# Side-chain changes in a minibinder against an archaeal HTH domain protein

The target, a DNA-binding HTH domain-containing protein from Candidatus Bathyarchaeota: MTSNIQEQETRRLNIIDGVNEGFGNTKIAAKLGVPLWTVIGDLKKMRHNRDTELQQAYSNAAEQVQVNKRLTANIPEERFHHMTGMSLMEKTFNNMMSFYEPELRKILKSENESDAIRELPDSVRKTLKHNGIIAQGWKTPVITKHARIHLTSKPSNS

The starting 90-residue minibinder: SEEEDAKRAKRYQILINPLHFFYGEVKNQGDKAAIEKMKEILRQISAVVSEDKESPASKEVLEELRYIKKGFGEIDDPELHQLFSALLSL

Structure prediction before any mutation:
């Protein structure tokens, strides 16, 4: 019973983060490893409850899309045909994972992941959260499953 | 004000993502046109910082940019380097 409440709140916050990143419901469901109807149901519940964090996340995503469109407007289509829409955000995720790899691997090796995340500058931590690399765990931030898989799928040199 | 600072913080957050995207285009694709987009982004950040250099949001983005500059400093473009230096006032 208590773990169900914790699980629901964690899922709520991770769905809000996905909305804030500009992901559609299908991508959010895949990222969290839950059925699409779970995400849709949770969003419906949050809208019924007038969840202000969700409202802010939609506003943030809309602004991000507009800025991205302005900055990419004059780039040749052939160079960006692999980066339309959501692929632009996915490529930003990959670029950030590569850029912050030393810090992320240090966090994953630490005994206390939450404390290690807090050693990052606040602004960097917020940016990583905005891009789905860090998410809300129970009471504390954690590295997302997506980010962990990305890091552990790169084998060490033997 | 707090409300103006919150608006400032949001403008910074929205600009940092495409900065990382275009850096990746330079590094991974050798796309020098992406350098021009990075300069455009830095100019927009600089304009917002100039409105209130001492605001909490402005101090946070400058801290983040100092952190990022260590990874972006390998780009051989003198104007980009000048924009970073002027913005950071170092």
């Amino acid at each position: 019973m208590t773990s169900n409440i914790q699980e629901q709140e964690t899922r709520r916050l991770n769905i809000i983060d996905g909305v804030n990143e500009g992901f559609g419901n299908t991508k959010i469901a895949a990222k969290l490893g839950v059925p699409l109807w779970t995400v849709i149901g949770d969003l419906k519940k949050m809208r019924h409850n007038r969840d202000t964090e969700l409202q802010q996340a939609y506003s943030n995503a809309a602004e991000q899309v507009q800025v991205n469109k302005r900055l990419t407007a004059n780039i040749p289509e052939e160079r960006f045909h692999h980066m339309t829409g959501m692929s632009l955000m996915e490529k930003t995720f990959n670029n950030m994972m590569s850029f912050y790899e030393p810090e992320l691997r240090k966090i994953l090796k630490s005994e206390n992941e939450s404390d290690a995340i807090r050693e990052l500058p606040d602004s960097v931590r917020k940016t990583l959260k905005h891009n789905g690399i860090i998410a809300q765990g129970w009471k504390t931030p954690v590295i997302t499953k997506h980010a962990r898989i990305h890091l552990t799928s790169k084998p060490s040199n033997s | 004000s707090e409300e103006e600072d919150a608006k400032r913080a949001k403008r910074y957050q929205i600009l940092i993502n495409p900065l990382h995207f275009f850096y990746g285009e330079v590094k991974n694709q050798g796309d020098k046109a992406a350098i021009e987009k990075m300069k455009e982004i830095l100019r927009q950040i600089s304009a917002v910082v100039s409105e209130d250099k001492e605001s909490p949001a402005s101090k946070e983005v400058l801290e983040e940019l100092r952190y990022i500059k260590k990874g972006f400093g390998e780009i051989d473009d003198p104007e980009l380097h000048q924009l970073f230096s002027a913005l950071l006032s170092l």

The site was mostly helical. The binder's first helix ran from target Asn60 and Glu63 past Leu71 to Leu88, Met96 and Phe99. Its second helix touched target Leu71, and its third lay against target Phe99, Tyr100, Glu103 and the stretch from Pro121 to Thr127.

All structures and outcomes here came from computer prediction, and none from an assay. Each variant was made by changing the binder's best design so far, called the baseline.

## Y67R

Binder Tyr67, in the third helix, lay against target Tyr100, Glu103, Pro121 and Val124 and hydrogen-bonded to Glu103. Between Y67R and the baseline, the predicted advantage went to the baseline by a wide margin.

The variant could not be placed reliably on the target. Arginine might pair with Glu103, but its flexible, charged chain probably replaced a ring poorly among these largely nonpolar neighbors.

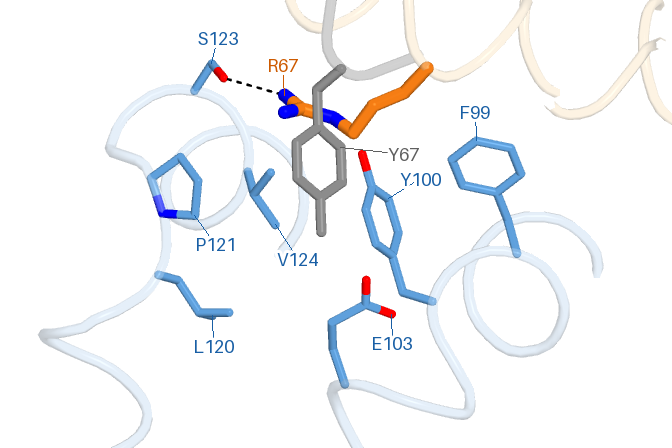
Y67R near target Tyr100, Glu103, Pro121 and Val124, with the old side chain gray, the new one orange and target residues blue. In every panel, a dashed line is a polar contact in that particular model; the discussion ignores those that don't recur across predictions.

## N17S, E60H and E64K

In the first helix, binder Asn17 touched target Thr92 and hydrogen-bonded to Asn131. In the third, Glu60 formed a salt bridge with target Lys126 and a backbone hydrogen bond with Ser123, while Glu64 met Ser123 and Val124 and hydrogen-bonded to Thr127. The changes appeared to impair predicted binding severely, and were dropped.

No dependable complex emerged. Shortening residue 17 or removing negative charge near target Lys126 could each have contributed.

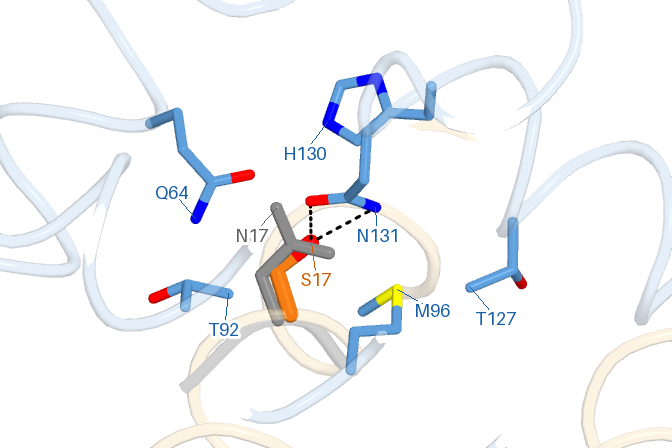
N17S near target Thr92, His130 and Asn131.

## F22W, E63H and Y67F

Binder Phe22, in the first helix, touched target Leu71. Binder Glu63, in the third, touched target Pro121, and Tyr67 hydrogen-bonded to target Glu103. This variant's predicted affinity sank far below the baseline's.

Trp22 reached target Thr72 and Ile75 and bonded to the Leu71 backbone, while His63 still met Pro121. Phe67 kept the ring contacts but lacked the hydroxyl for Glu103. That missing bond was a plausible cause, although the other changes could not be excluded.

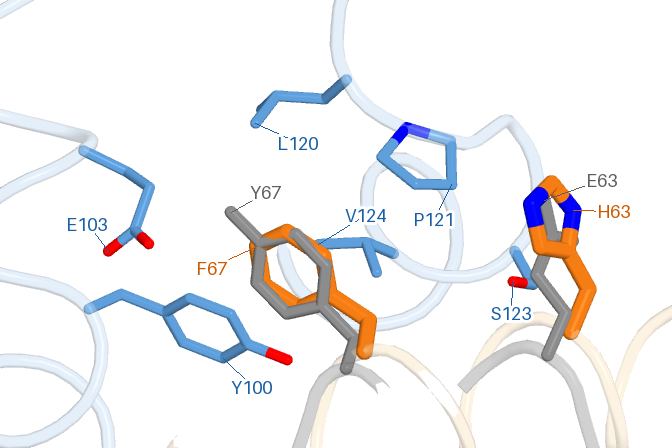
Y67F and E63H near target Tyr100, Glu103, Pro121 and Val124.

## H20F and E60D

Binder His20, in the first helix, rested against target Met96, Phe99 and Tyr100, and Glu60 paired with target Lys126. The prediction flagged an affinity gain, and this variant became the baseline.

Phe20 kept the same neighbors and added a backbone hydrogen bond with target Asn95. The shorter Asp60 lost the salt bridge and only grazed target Ser123. A nonpolar ring probably suited that hydrophobic patch better than histidine, though neither change was tested alone.

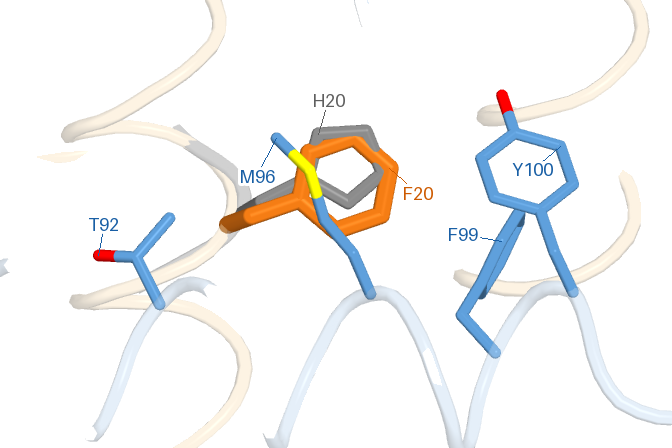
H20F near target Met96, Phe99 and Tyr100.

## K10R and F20I

Binder Lys10, in the first helix, now only brushed target Gln56 and Asn60, while Phe20 lay against target Met96, Phe99 and Tyr100. In predicted binding, the baseline held a large advantage over this pair.

The model found no convincing arrangement. Isoleucine is nonpolar but branched and smaller, so it may have covered the patch less well than a flat ring. Arg10 may also have contributed.

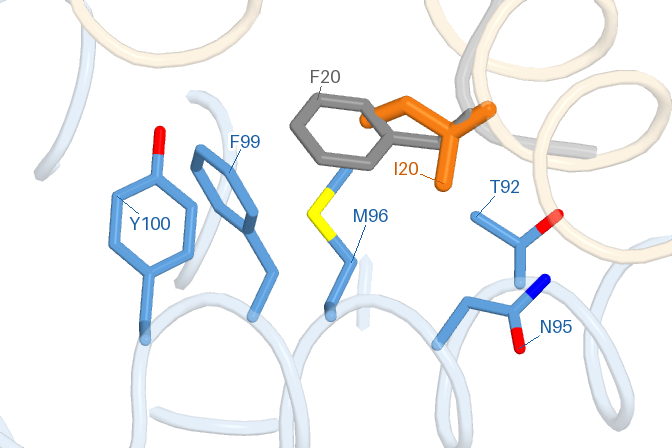
F20I near target Asn95, Met96, Phe99 and Tyr100.

## E25I

Binder Glu25, in the first helix, touched target Phe80 and formed a salt bridge with Lys91. E25I appeared to have little effect on predicted binding, and the baseline stayed.

Ile25 lost the salt bridge and made only marginal contact with target Phe80. The charge pair was apparently dispensable, perhaps because water competed for both partners.

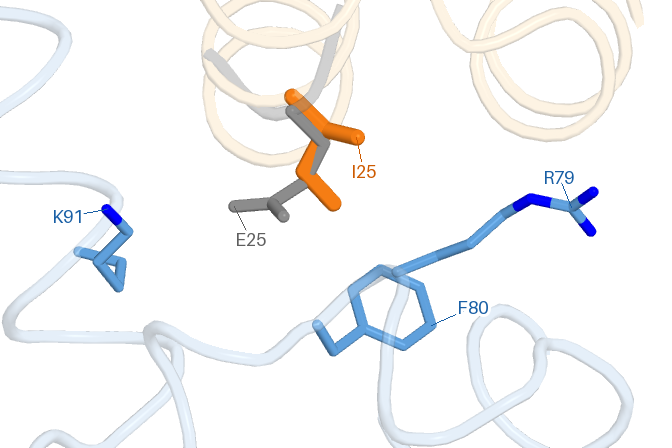
E25I near target Arg79, Phe80 and Lys91.

## R11L and F21Q

In the first helix, binder Arg11 had no consistent target partner, whereas Phe21 nestled against target Met83, Leu88 and Lys91. The variant's computed affinity fell far below the baseline's.

Its position on the target was uncertain. Suspicion fell mainly on Gln21, which offered a polar amide where a ring had covered nonpolar surface, but its effect was not isolated.

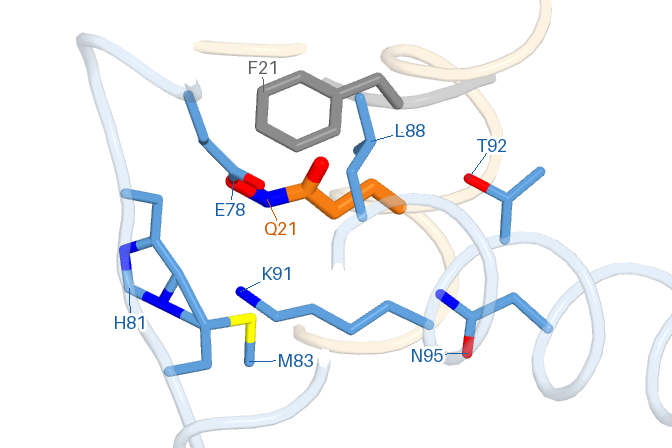
F21Q near target Met83, Leu88 and Lys91.

## F20L and V61S

Binder Phe20 contacted target Met96, Phe99 and Tyr100, while Val61, in the third helix, made no lasting contact. The prediction flagged a large affinity loss.

No trustworthy binding mode was found. Leucine, like isoleucine before it, may have been a poor substitute for a ring at position 20. Ser61 could also have unsettled the binder's own helix.

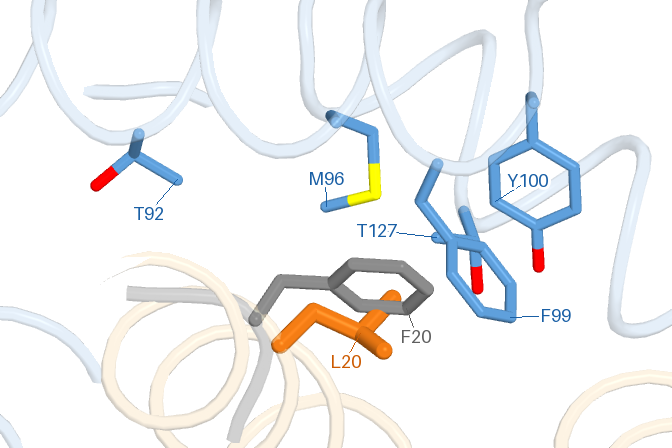
F20L near target Met96, Phe99 and Tyr100.

## F22R

Binder Phe22 lay against target Leu71 and Ile75. Against F22R, the predicted advantage went plainly to the baseline.

Arg22 touched target Thr72 and hydrogen-bonded to the Leu71 backbone, but gave up the ring's nonpolar contacts. Backbone hydrogen bonds from binder Ile14 to target Gln64 and binder Lys37 to target Leu71 also disappeared. The new polar contact probably could not repay these losses.

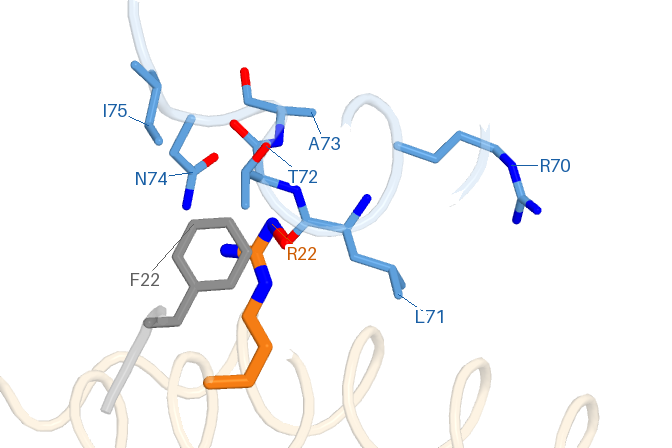
F22R near target Leu71, Thr72 and Ile75.

## K10I, N28L and D31S

Binder Lys10 skimmed target Gln56 and Asn60. Asn28, in the same helix, skimmed target Asn95, and Asp31, in the following loop, touched target Arg79. Together the changes appeared to improve predicted binding, and all were carried forward.

Ile10 sat more closely against target Gln56 and Asn60, Leu28 still only grazed Asn95, and Ser31 hydrogen-bonded to Glu77. Target Arg79 gained a salt bridge with binder Glu25 and contact with binder Gln29. These scattered adjustments did not single out a cause.

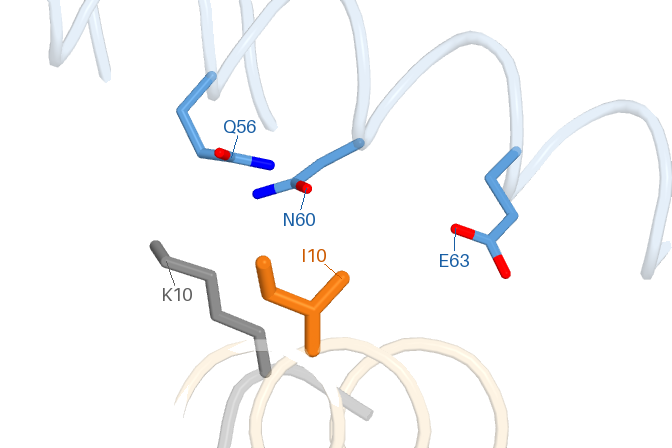
K10I near target Gln56, Asn60 and Glu63.

## P18L

Binder Pro18, within the first helix, touched target Leu71. With P18L, predicted affinity rose above the baseline's, and this variant replaced it.

Leu18 kept the same partner. Binder Ile10 and Arg11 gained contact with target Glu63, the latter through a salt bridge, and binder Gln13 hydrogen-bonded to target Thr127. Binder Gln29 and Ser31 lost their contacts, and Ile14 its backbone bond. Proline lacks the amide hydrogen that helices use, so leucine may have steadied the helix while keeping a nonpolar face toward target Leu71.

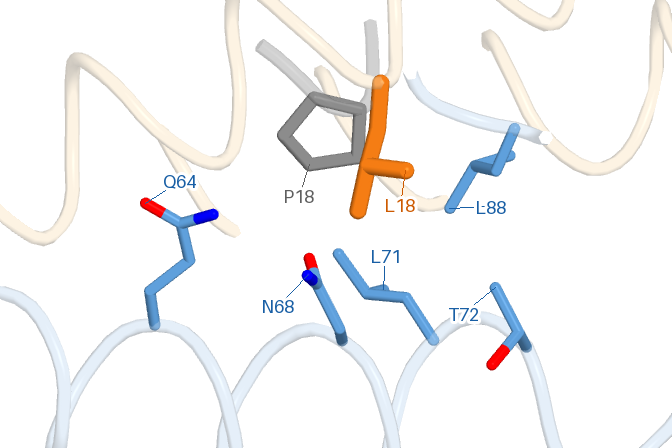
P18L near target Asn68, Leu71 and Thr72.

## F21Q, Y23Q and I68K

Binder Phe21 met target Leu88 and Lys91, with a backbone hydrogen bond to Asn95. Tyr23 in the first helix and Ile68 in the third both touched target Phe99. The prediction flagged a large drop in affinity.

The complex could not be modelled with confidence. Each change put a polar or charged group against hydrophobic surface, a likely shared problem, though individual costs remained unknown.

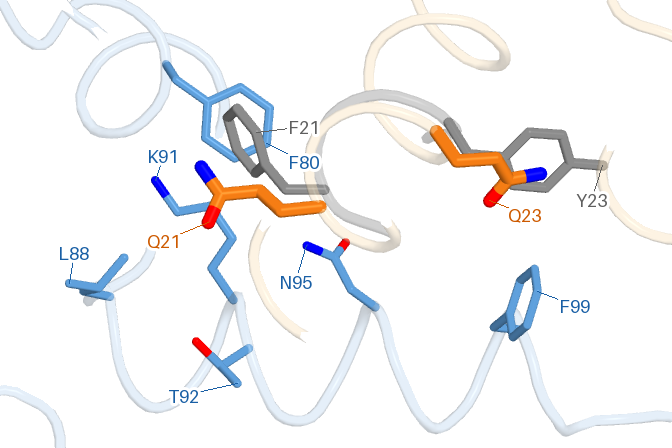
F21Q and Y23Q near target Leu88, Lys91, Asn95 and Phe99.

## E40S and I68L

Binder Glu40, in the second helix, leaned on target Leu71, and Ile68 on target Phe99. In predicted binding, the baseline had a clear advantage over this variant.

Leu68 still reached target Phe99, but Ser40 had no regular partner. Contacts from binder Ile10, Arg11 and Glu64 to target Asn60, Glu63 and Val124, respectively, also vanished. Either the shorter residue 40 or the different branching at 68 may have shifted the fit.

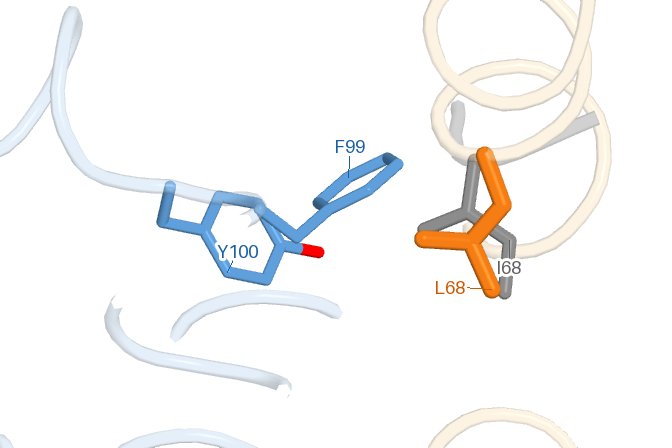
I68L near target Phe99 and Tyr100.

## I10K

Binder Ile10 rested against target Asn60 and Glu63. Restoring lysine appeared to leave predicted binding about the same, so Ile10 stayed.

Lys10 touched target Asn60, bonded to its backbone and formed a salt bridge with target Glu63, while binder Arg11 lost its own bridge there. One charge pair seemed simply to replace another.

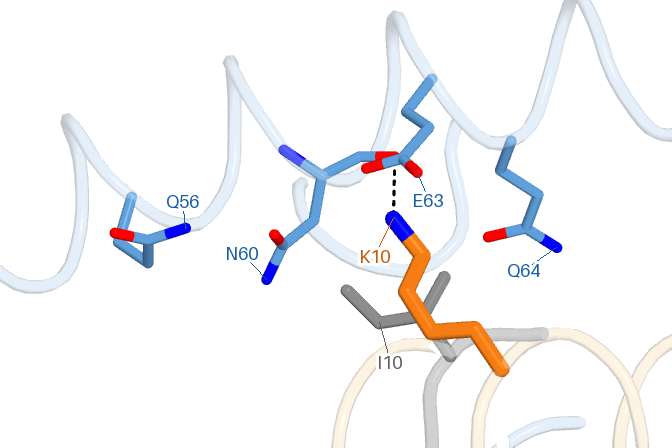
I10K near target Gln56, Asn60, Glu63 and Gln64.

## L18N, K37S and E63N

Binder Leu18 touched target Leu71, and Lys37, in the second helix, brushed Leu71 and Asn74. Binder Glu63 met target Pro121 and hydrogen-bonded to Ser123. This variant's predicted affinity sank below the baseline's.

Asn18 kept target Leu71 and added a hydrogen bond to Asn68, while Ser37 remained marginal. Asn63 lost target Pro121 and only grazed Ser123. Binder Phe21 gained target Ile75, and binder Ile10 lost target Glu63. The reduced reach at binder position 63, or asparagine's weak helix preference, could explain the decline.

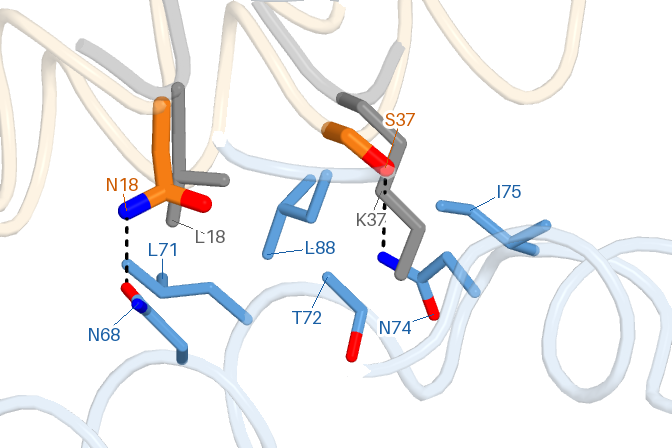
L18N and K37S near target Asn68, Leu71 and Asn74.

## S31D

Binder Ser31, in the loop, no longer had a consistent target partner. S31D was flagged as probably neutral for predicted affinity and was not kept.

Asp31 formed a salt bridge with target Arg79, while binder Ile14 lost contact with target Glu63. As at position 25, a peripheral charge pair seemed to matter little.

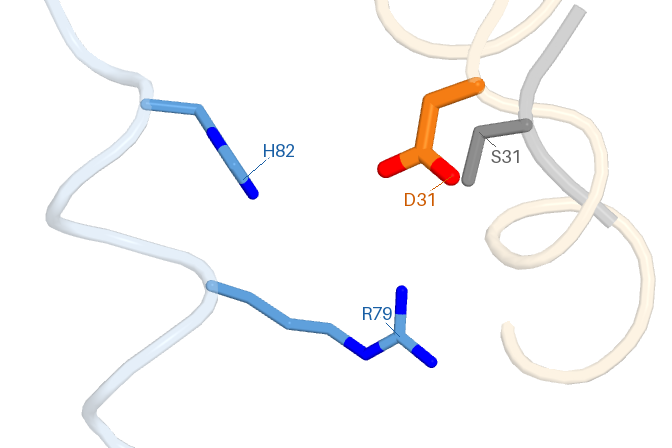
S31D near target Arg79 and His82, with the old binder laid onto the new pose.

## I10K and S31D

Binder Ile10 touched target Asn60 and Glu63, and Ser31 lacked a partner. Predicted binding for this double reversal against the baseline was roughly a tie, and the baseline stayed.

Lys10 hydrogen-bonded to target Asn60 and took over the bridge to target Glu63 from binder Arg11, while Asp31 paired with target Arg79. Neither Ile10 nor Ser31 seemed necessary here. That hinted at Leu28 as the source of the earlier gain, but it was never isolated, and P18L had since altered the background.

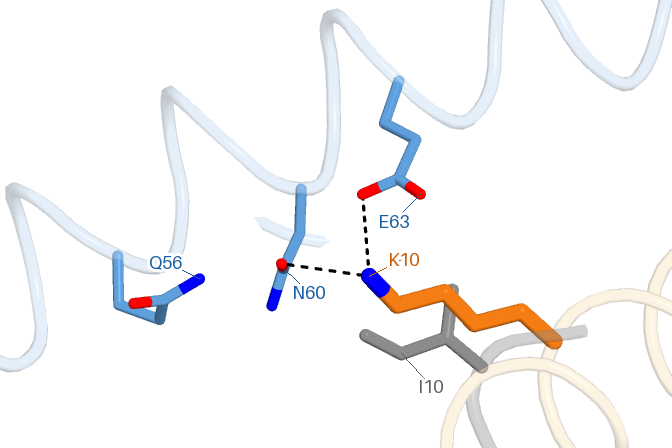
I10K near target Gln56, Asn60 and Glu63.

## E63Y, E64N and Y67G

Binder Glu63 contacted target Pro121 and Ser123, and Glu64 contacted Ser123, Val124 and Thr127. Tyr67 lay against target Tyr100, Pro121 and Val124 and bonded to Glu103. These changes appeared to impair predicted binding greatly.

No reliable placement was obtained. Glycine removed the ring and probably loosened the third helix, while the other changes altered its hydrogen-bonding partners for target Ser123 and Thr127.

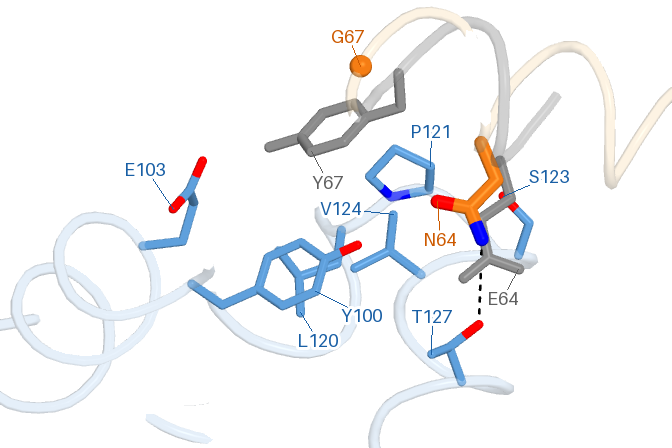
E64N and Y67G near target Tyr100, Glu103, Pro121, Val124 and Thr127.

## The resulting design

The best design was the P18L variant: SEEEDAKRAIRYQILINLLFFFYGEVKLQGSKAAIEKMKEILRQISAVVSEDKESPASKDVLEELRYIKKGFGEIDDPELHQLFSALLSL

It carried K10I, P18L, H20F, N28L, D31S and E60D. Its predicted binding was far better than the start's, and its interface was modelled confidently, with binder Asp60 now paired with target Lys126.

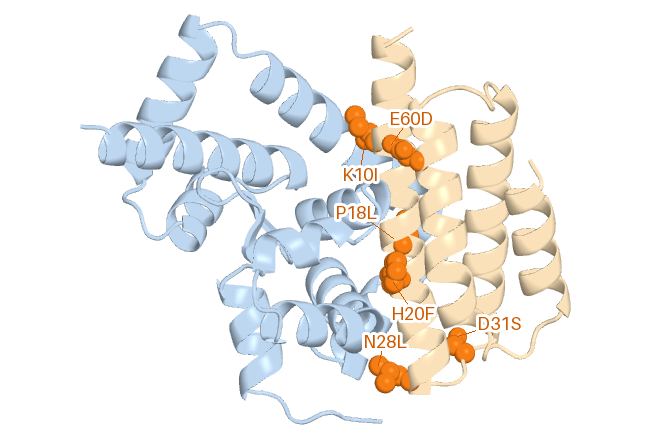
The whole final complex, with the target pale blue, the binder pale orange and side chains that differ from the start as orange spheres.

## What this target wants from a binder

The predictions favored nonpolar coverage centered on aromatic rings: binder Phe20 against target Met96, Phe99 and Tyr100, Phe21 against Leu88 and Lys91, and Phe22 near Leu71 and Ile75. Binder Tyr23, Ile68 and Phe72 surrounded target Phe99, and leucine beat proline at position 18, beside target Leu71. Binder Tyr67 offered both a ring for target Tyr100, Pro121 and Val124 and a hydroxyl for Glu103.

The favored designs also kept binder Asn17 near target His130 and Asn131, binder Glu63 and Glu64 along target Pro121 to Thr127, and binder Glu40 beside target Leu71. Positions 10, 25 and 31 were more tolerant, and salt bridges there brought no clear predicted benefit.

The predictions argued against arginine at 22 or 67 and, less directly, against aliphatic residues at 20, polar ones at 21, 23 or 68, and losing the Tyr67 hydroxyl. Those latter preferences, like those for the polar contacts, came from combined changes and remain tentative.